# Mutating a minibinder against a fungal HCP-like protein

The target is an HCP-like protein from fungi.

Target sequence: MWGLALRHGWGCPPDEKKAFGWLRRAAETAVEDLEAVREGEEIGAVKTELVMAIYEVGQSFFHGWGVASDKKMAVSYYLVGARLGDLESQQELGYCYANGKGCKKDLKESAKWYRAAVAQGASNVGLAWIYKEKYN

Starting binder sequence: SLSLSGQKEEIYDTLLLLVEINKRYGKKHGMSEKEVNEAVDEFFPNQPDLRRRGKEIVKRVYAEQ

Every structure here is predicted, and every binding outcome is inferred from those models rather than measured.

## Along the binder's first helix

Problem: In the starting binder, our first incumbent, Glu10 forms a salt bridge with target Lys47, Tyr25 lies against target Pro13, Glu16, Phe61 and Met73, and Gln47 meets target Val31. What does Glu10Asp/Tyr25Asn/Gln47Ile do?

Solution: Predicted affinity falls sharply, and the mutant cannot be placed reliably on the target. Losing the aromatic ring or shortening the acid could be responsible, but the mutations are not separated.

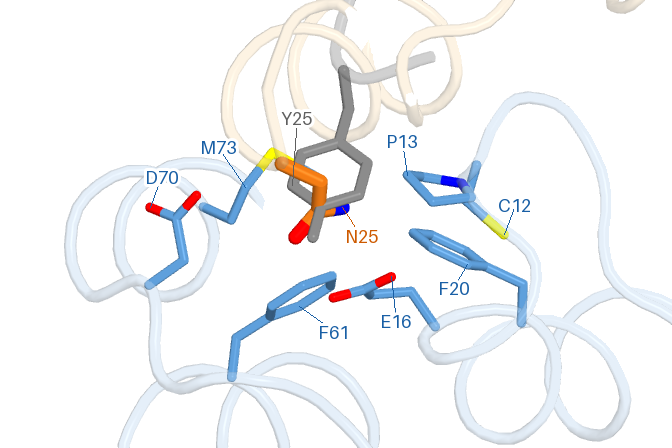
Tyr25Asn overlaid on the incumbent's pose, with the old side chain gray, the new one orange, and target residues including Pro13, Phe61 and Met73 blue. The close-ups each come from a single predicted structure, whose polar contacts are dashed; a bond that most other predictions lack is treated as absent in the text.

Problem: Binder Asn22 touches target Trp10 and Phe20 and hydrogen-bonds to target Tyr77. How does Asn22Trp fare?

Solution: It is predicted to be severely damaging, and no dependable complex emerges. Tryptophan is probably too bulky for a site that holds a small polar group.

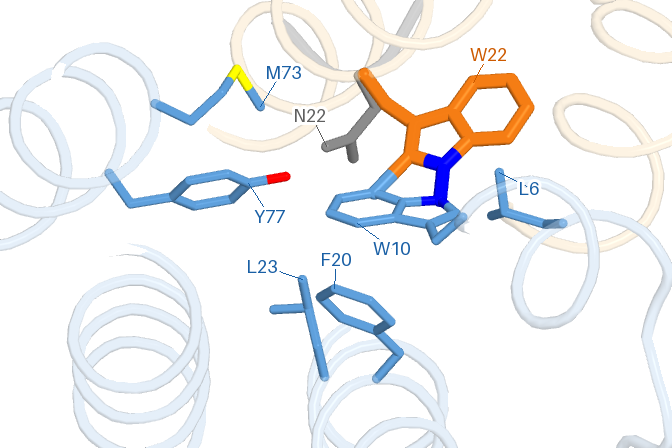
Asn22Trp beside target Trp10, Phe20 and Tyr77.

Problem: Binder Lys8 lies along target Leu34 and hydrogen-bonds to its backbone. What follows from Lys8Thr?

Solution: Predicted binding is greatly reduced, leaving the pose uncertain. Threonine likely lacks the reach for that bond, and its branched side chain is less suited to a helix.

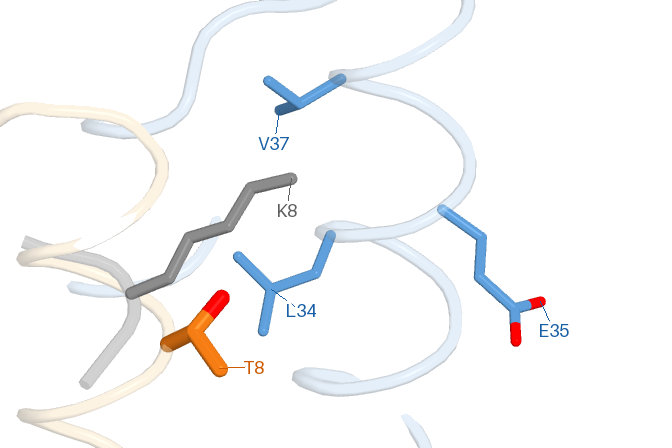
Lys8Thr with target Leu34, Glu35 and Val37.

Problem: Binder Leu15 rests on target Ala27 and Leu50. What happens with Leu15Arg?

Solution: Predicted affinity drops steeply. There is no trustworthy pose to inspect, but burying a long, charged side chain against this nonpolar patch would presumably be costly.

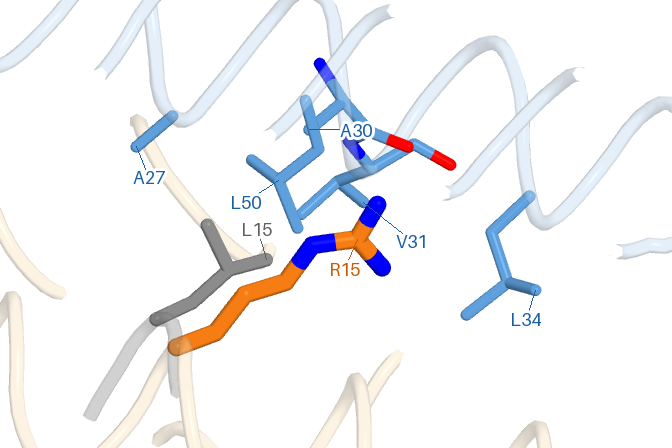
Leu15Arg near target Ala27, Val31 and Leu50.

Problem: Binder Leu4 touches target Val37, Tyr12 meets target Leu34 and hydrogen-bonds to the neighboring Glu35, and Thr14 sits on target Leu84. How does Leu4Asn/Tyr12Met/Thr14Trp compare?

Solution: The combination is predicted to be very damaging, and its placement is unresolved. It removes a hydrophobic side chain and tyrosine's hydroxyl while adding bulk at position 14, any of which might matter.

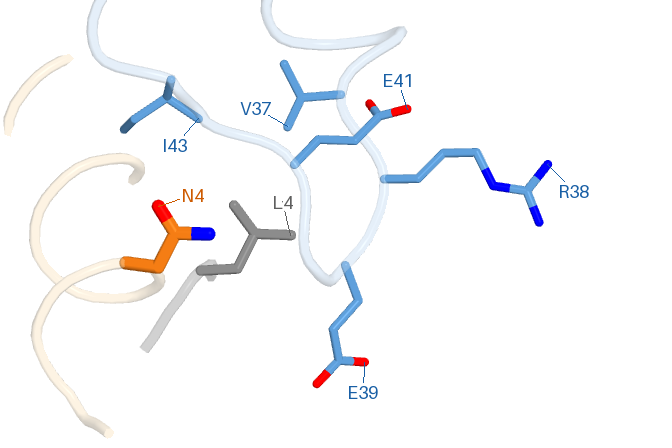
Leu4Asn overlaid on the incumbent's pose, near target Val37, Arg38 and Ile43.

## The middle of the interface and its flanks

Problem: Binder Leu17 leans on target Val80. What is the effect of Leu17Glu?

Solution: Predicted affinity rises, and this mutant becomes the incumbent. Glu17 keeps the Val80 contact and adds a salt bridge to target Arg83, although binder Leu4 leaves target Val37. Glutamate seems to suit this border between nonpolar and charged surface, with its carbon stem serving one and its tip the other.

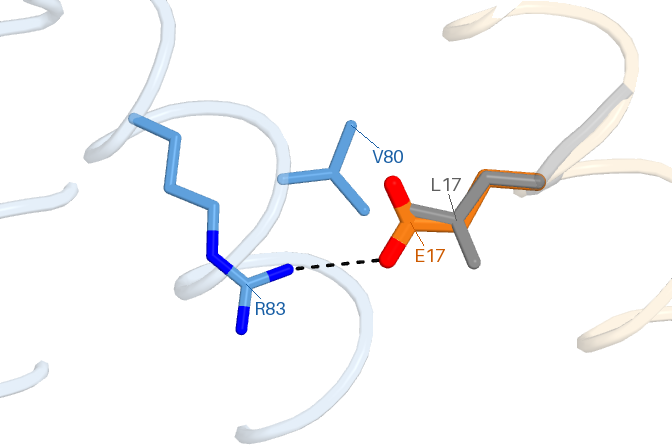
Leu17Glu with target Val80 and Arg83.

Problem: Binder Glu17 now engages target Val80 and Arg83, Leu18 nestles among target Leu23, Ile54, Tyr77 and Val80, and Pro45 sits in a loop without a consistent partner. What about Glu17Val/Leu18Val/Pro45Tyr?

Solution: Predicted binding is much reduced, with no reliable pose. Valine cannot form the salt bridge, and replacing proline may alter the loop, though neither effect is isolated.

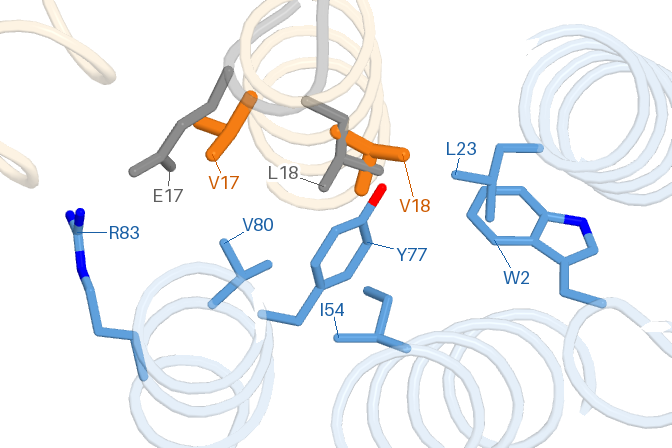
Leu18Val and Glu17Val near target Ile54, Tyr77, Val80 and Arg83.

Problem: Binder Gln7 touches target Ile43, Ile11 meets target Leu34 and Lys47, and Phe43, on the second helix, covers target Leu23, Arg24 and Ala27. Where does Gln7Tyr/Ile11Val/Phe43Lys land?

Solution: Far below the incumbent in predicted affinity. In a shifted pose, Tyr7 gains backbone hydrogen bonds to target Ile43 and Lys47, while Val11 retains only target Leu34. Lys43 pairs with target Glu28 but approaches the positive target Arg24. Repulsion and lost packing may outweigh the new bonds.

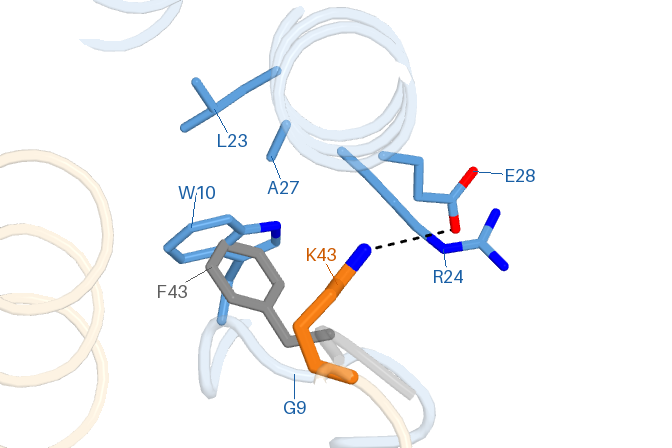
Phe43Lys among target Trp10, Arg24, Ala27 and Glu28.

Problem: Binder Ile21 fits against target Met73, Ser76 and Tyr77. What does Ile21Tyr change?

Solution: Predicted affinity falls. Tyr21 touches target Ser76 and Val80, giving up Met73 and Tyr77, and binder Thr14 loses target Leu84. The ring is probably too large for the space isoleucine fills.

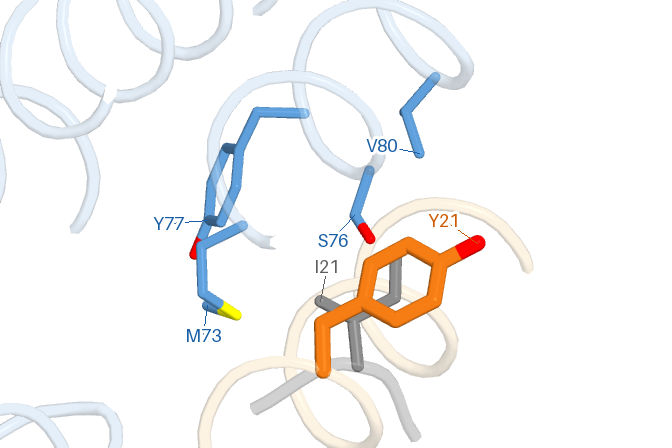
Ile21Tyr with target Met73, Ser76, Tyr77 and Val80.

Problem: Binder Glu17 contacts target Val80 and Arg83, Tyr25 now rests on target Phe61 and Met73, and Glu42 grazes target Arg24 and Glu28. How does Glu17Val/Tyr25Phe/Glu42Leu do?

Solution: A large loss of binding is predicted, and the model settles on no clear arrangement. Both mutants containing Glu17Val fare badly, consistent with a useful salt bridge, but each carries other mutations.

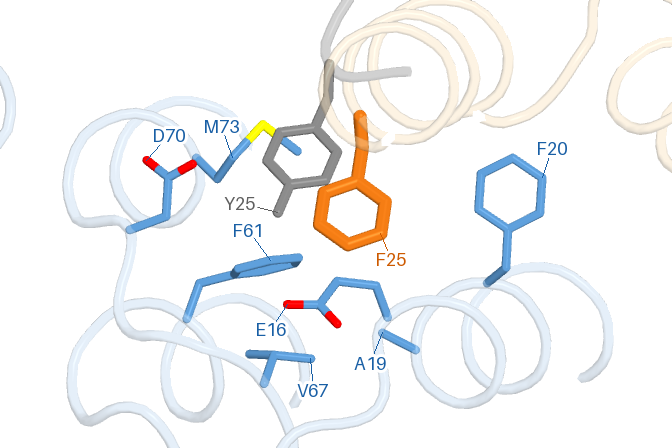
Tyr25Phe near target Glu16, Phe61, Asp70 and Met73.

Problem: Binder Leu18 is surrounded by target Leu23, Ile54, Tyr77 and Val80. What does Leu18Val do alone?

Solution: Predicted binding is essentially unchanged, so the incumbent stays. Val18 keeps target Ile54 and Tyr77 and trades the others for target Trp10. A smaller hydrophobic residue apparently suffices, suggesting that the loss with Glu17Val/Leu18Val/Pro45Tyr involves the other mutations.

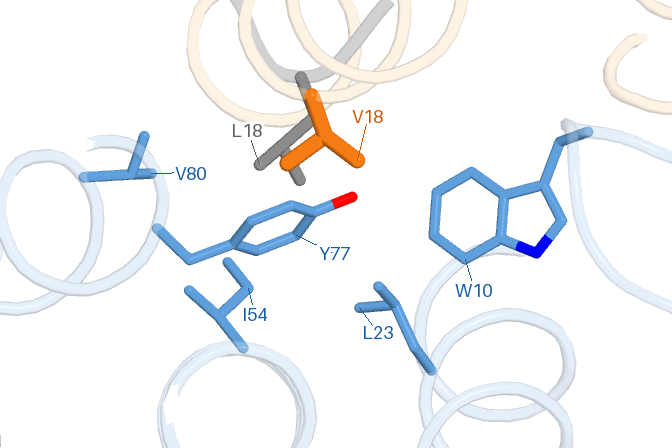
Leu18Val among target Trp10, Leu23, Ile54, Tyr77 and Val80.

## The rim and the central helix face

Problem: Binder Leu50, on the third helix, only brushes target Val31. What comes of Leu50Phe?

Solution: The mutation is predicted to be damaging. Phe50 finds no lasting partner on the target, while binder Leu4 regains target Val37. These small contact changes do not explain the loss.

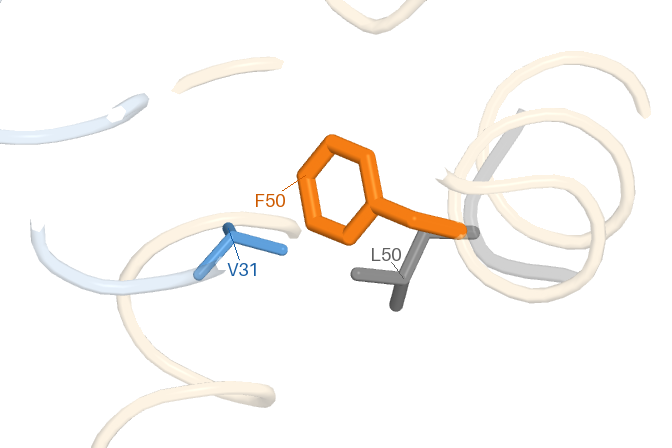
Binder Leu50Phe with target Val31.

Problem: In the incumbent, Leu4 touches target Arg38 and Ile43, Asn22 hydrogen-bonds to target Tyr77, and Gln47 meets target Val31. How does Leu4Val/Asn22Met/Gln47Phe perform?

Solution: Predicted binding is reduced. The binder moves, leaving Val4 and Met22 with glancing contacts and Phe47 with none that persist. New interactions, including a hydrogen bond from binder Arg24 to target Ser76, apparently fail to compensate.

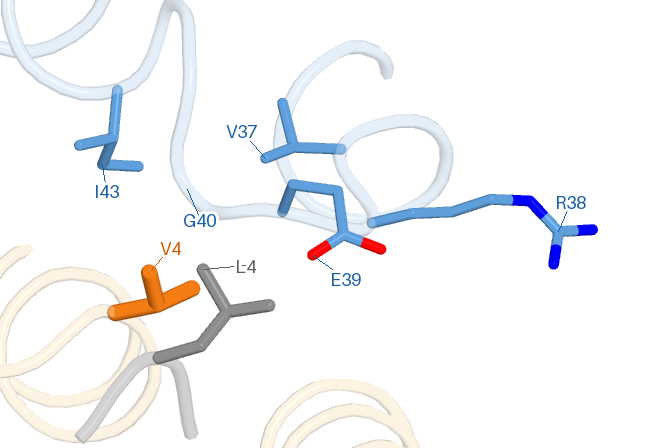
Leu4Val near target Arg38, Gly40 and Ile43.

Problem: Binder Lys8 hydrogen-bonds to the backbone of target Leu34 and Val37, close to the like-charged target Arg38. Binder Leu18 fills the patch around target Ile54, and Asn22 bonds to target Tyr77. What results from Lys8Leu/Leu18Gly/Asn22Ile?

Solution: Predicted affinity plunges, and no credible pose remains. The side-chain hydrogen bonds become impossible, and glycine probably leaves a cavity and loosens the helix. Each mutation's share is unknown.

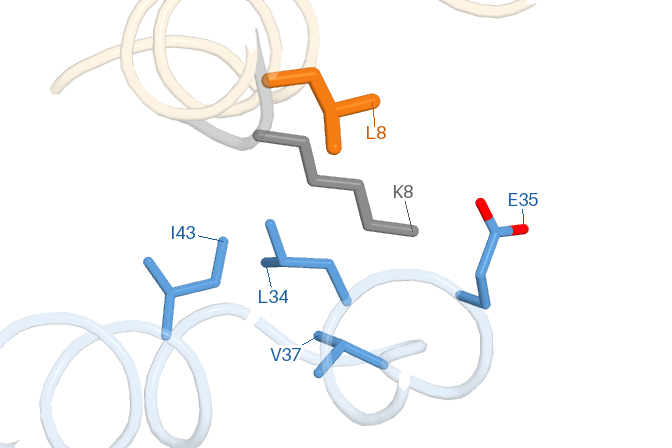
Lys8Leu overlaid on the incumbent's pose, beside target Leu34 and Val37.

Problem: Binder Leu15 contacts target Ala27 and Leu50 from the middle of the first helix. What does Leu15Pro bring?

Solution: Proline is predicted to be highly damaging. It loses both contacts and merely skims target Val31, and it likely distorts the helix too. Together with Leu15Arg, this suggests a need for a nonpolar, helix-friendly residue.

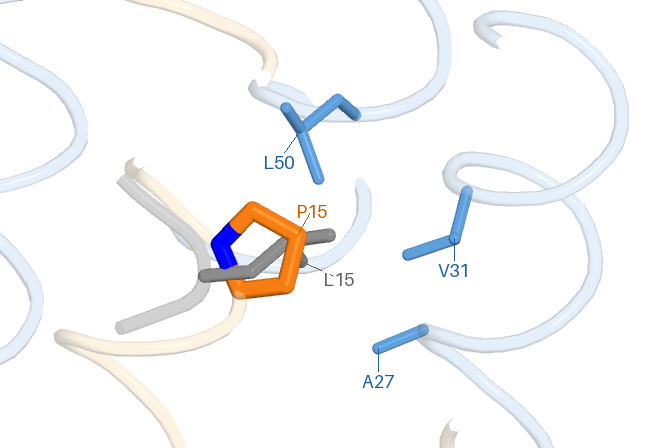
Leu15Pro with target Ala27, Val31 and Leu50.

## Around target Phe20, Leu23 and Tyr77

Problem: Binder Asn22 makes its hydrogen bond to target Tyr77. How does Asn22Asp compare?

Solution: Predicted binding is improved, and Asn22Asp joins Leu17Glu in the incumbent. The binder repositions, with Asp22 only lightly touching target Trp10 and Tyr77 and binder Leu4 returning to target Val37. The contacts offer no clear reason for the gain.

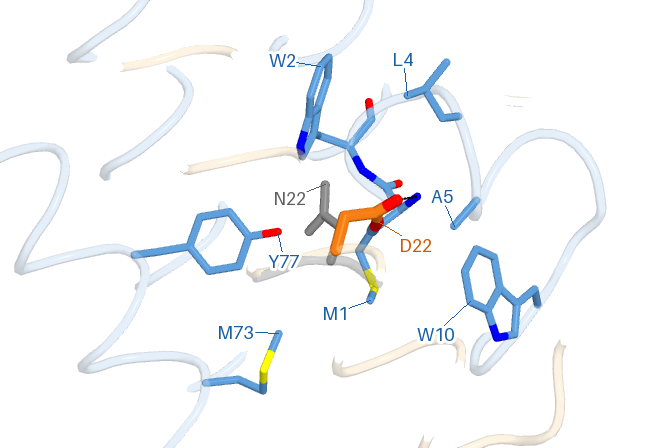
Asn22Asp near target Trp10, Met73 and Tyr77.

Problem: Binder Ile21 touches target Met73, Ser76 and Tyr77, Lys23 has no regular target partner, and Phe43 now rests on target Ala27. What happens with Ile21Leu/Lys23Val/Phe43Ile?

Solution: Predicted affinity rises substantially, and all three mutations enter the incumbent. In an adjusted pose, Leu21 keeps target Ser76 and Tyr77, Val23 reaches target Phe20, and binder Ile43 meets target Phe20, Leu23 and Arg24. Binder Ile11, Thr14 and Leu18 also gain packing. A closer hydrophobic fit is the likely reason, though no single mutation can take the credit.

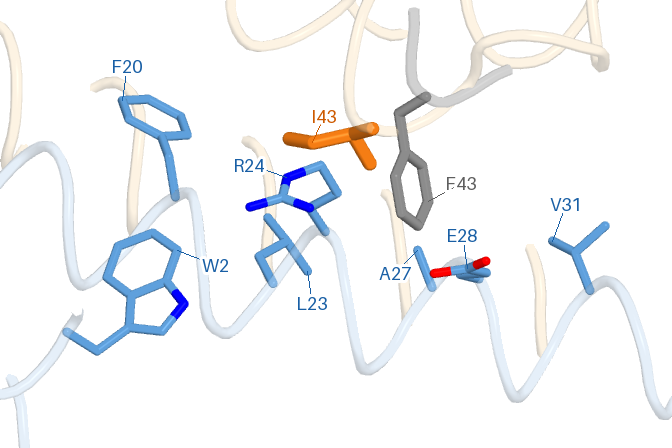
Phe43Ile among target Phe20, Leu23, Arg24 and Ala27.

Problem: Binder Asp22 now lies against target Ala19, Phe20 and Leu23 and hydrogen-bonds to target Tyr77. What does the reversal Asp22Asn do?

Solution: It is predicted to be tolerated, with about the same outcome, and the incumbent keeps Asp22. Asn22 makes the same contacts, although binder Leu4 and Val23 lose theirs. In this setting, size and hydrogen bonding seem to matter more than charge.

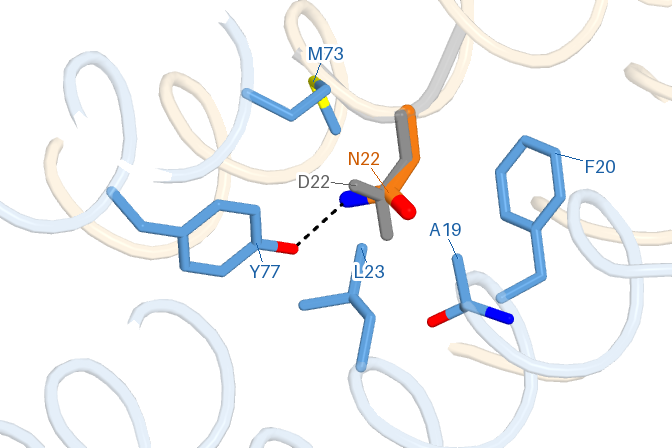
Asp22Asn with target Ala19, Phe20, Leu23 and Tyr77.

Problem: Binder Val19 sits against target Leu23. How does Val19Tyr turn out?

Solution: Predicted affinity falls. Tyr19 leaves Leu23 and just grazes target Trp2. As the pose changes, binder Gln47 gains a hydrogen bond to target Glu35, but binder Ile11 and Thr14 lose target Leu50, and Leu18 loses target Leu23. The larger ring may pry the helix from its seat.

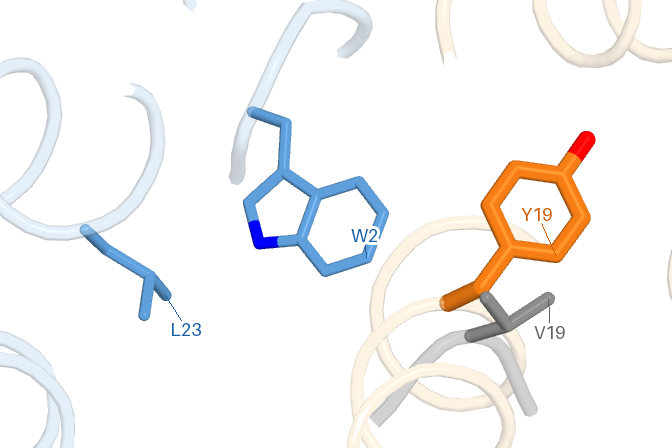
Val19Tyr beside target Trp2 and Leu23.

## The whole interface

The best design overall carries Leu17Glu/Ile21Leu/Asn22Asp/Lys23Val/Phe43Ile. Its interface is modelled with confidence, and its predicted binding is far better than that of the start.

Final binder sequence: SLSLSGQKEEIYDTLLELVELDVRYGKKHGMSEKEVNEAVDEIFPNQPDLRRRGKEIVKRVYAEQ

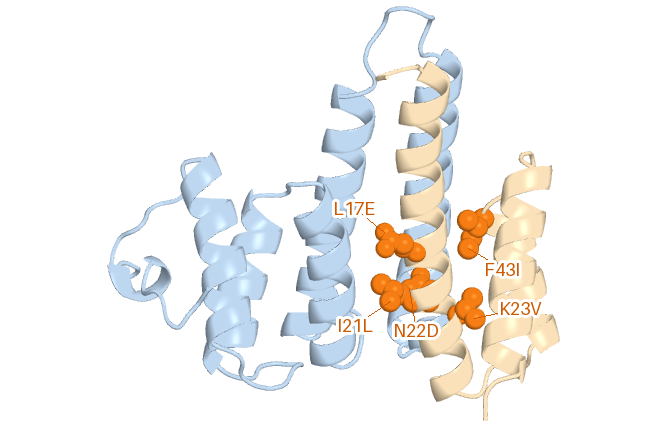
The whole final complex, with the target pale blue, the binder pale orange and the side chains that differ from the start as orange spheres.

The predictions favor a binder whose first helix lays aliphatic side chains along the target's nonpolar surface. Binder Ile11, Leu15, Leu18, Val19 and Leu21 form this strip, and valine is tolerated at position 18. Binder Val23 and Ile43 extend the coverage to target Phe20, although their support comes only as a set with Leu21. Binder Tyr25 covers target Phe61 and Met73, and its replacements fare poorly, but only combinations test it.

Around that strip, the models prefer polar residues that can reach a specific partner: Lys8 for the backbone of target Leu34, Glu17 for target Arg83, and a small aspartate or asparagine at position 22 for target Tyr77. Binder Glu10 also pairs with target Lys47, though its contribution is never isolated.

The predictions argue against large aromatic rings at binder positions 19, 21, 22 and 50, arginine or proline at 15, and a short threonine at 8. With less certainty, they also discourage removing the acid at binder position 17 or placing a positive charge at 43, next to target Arg24.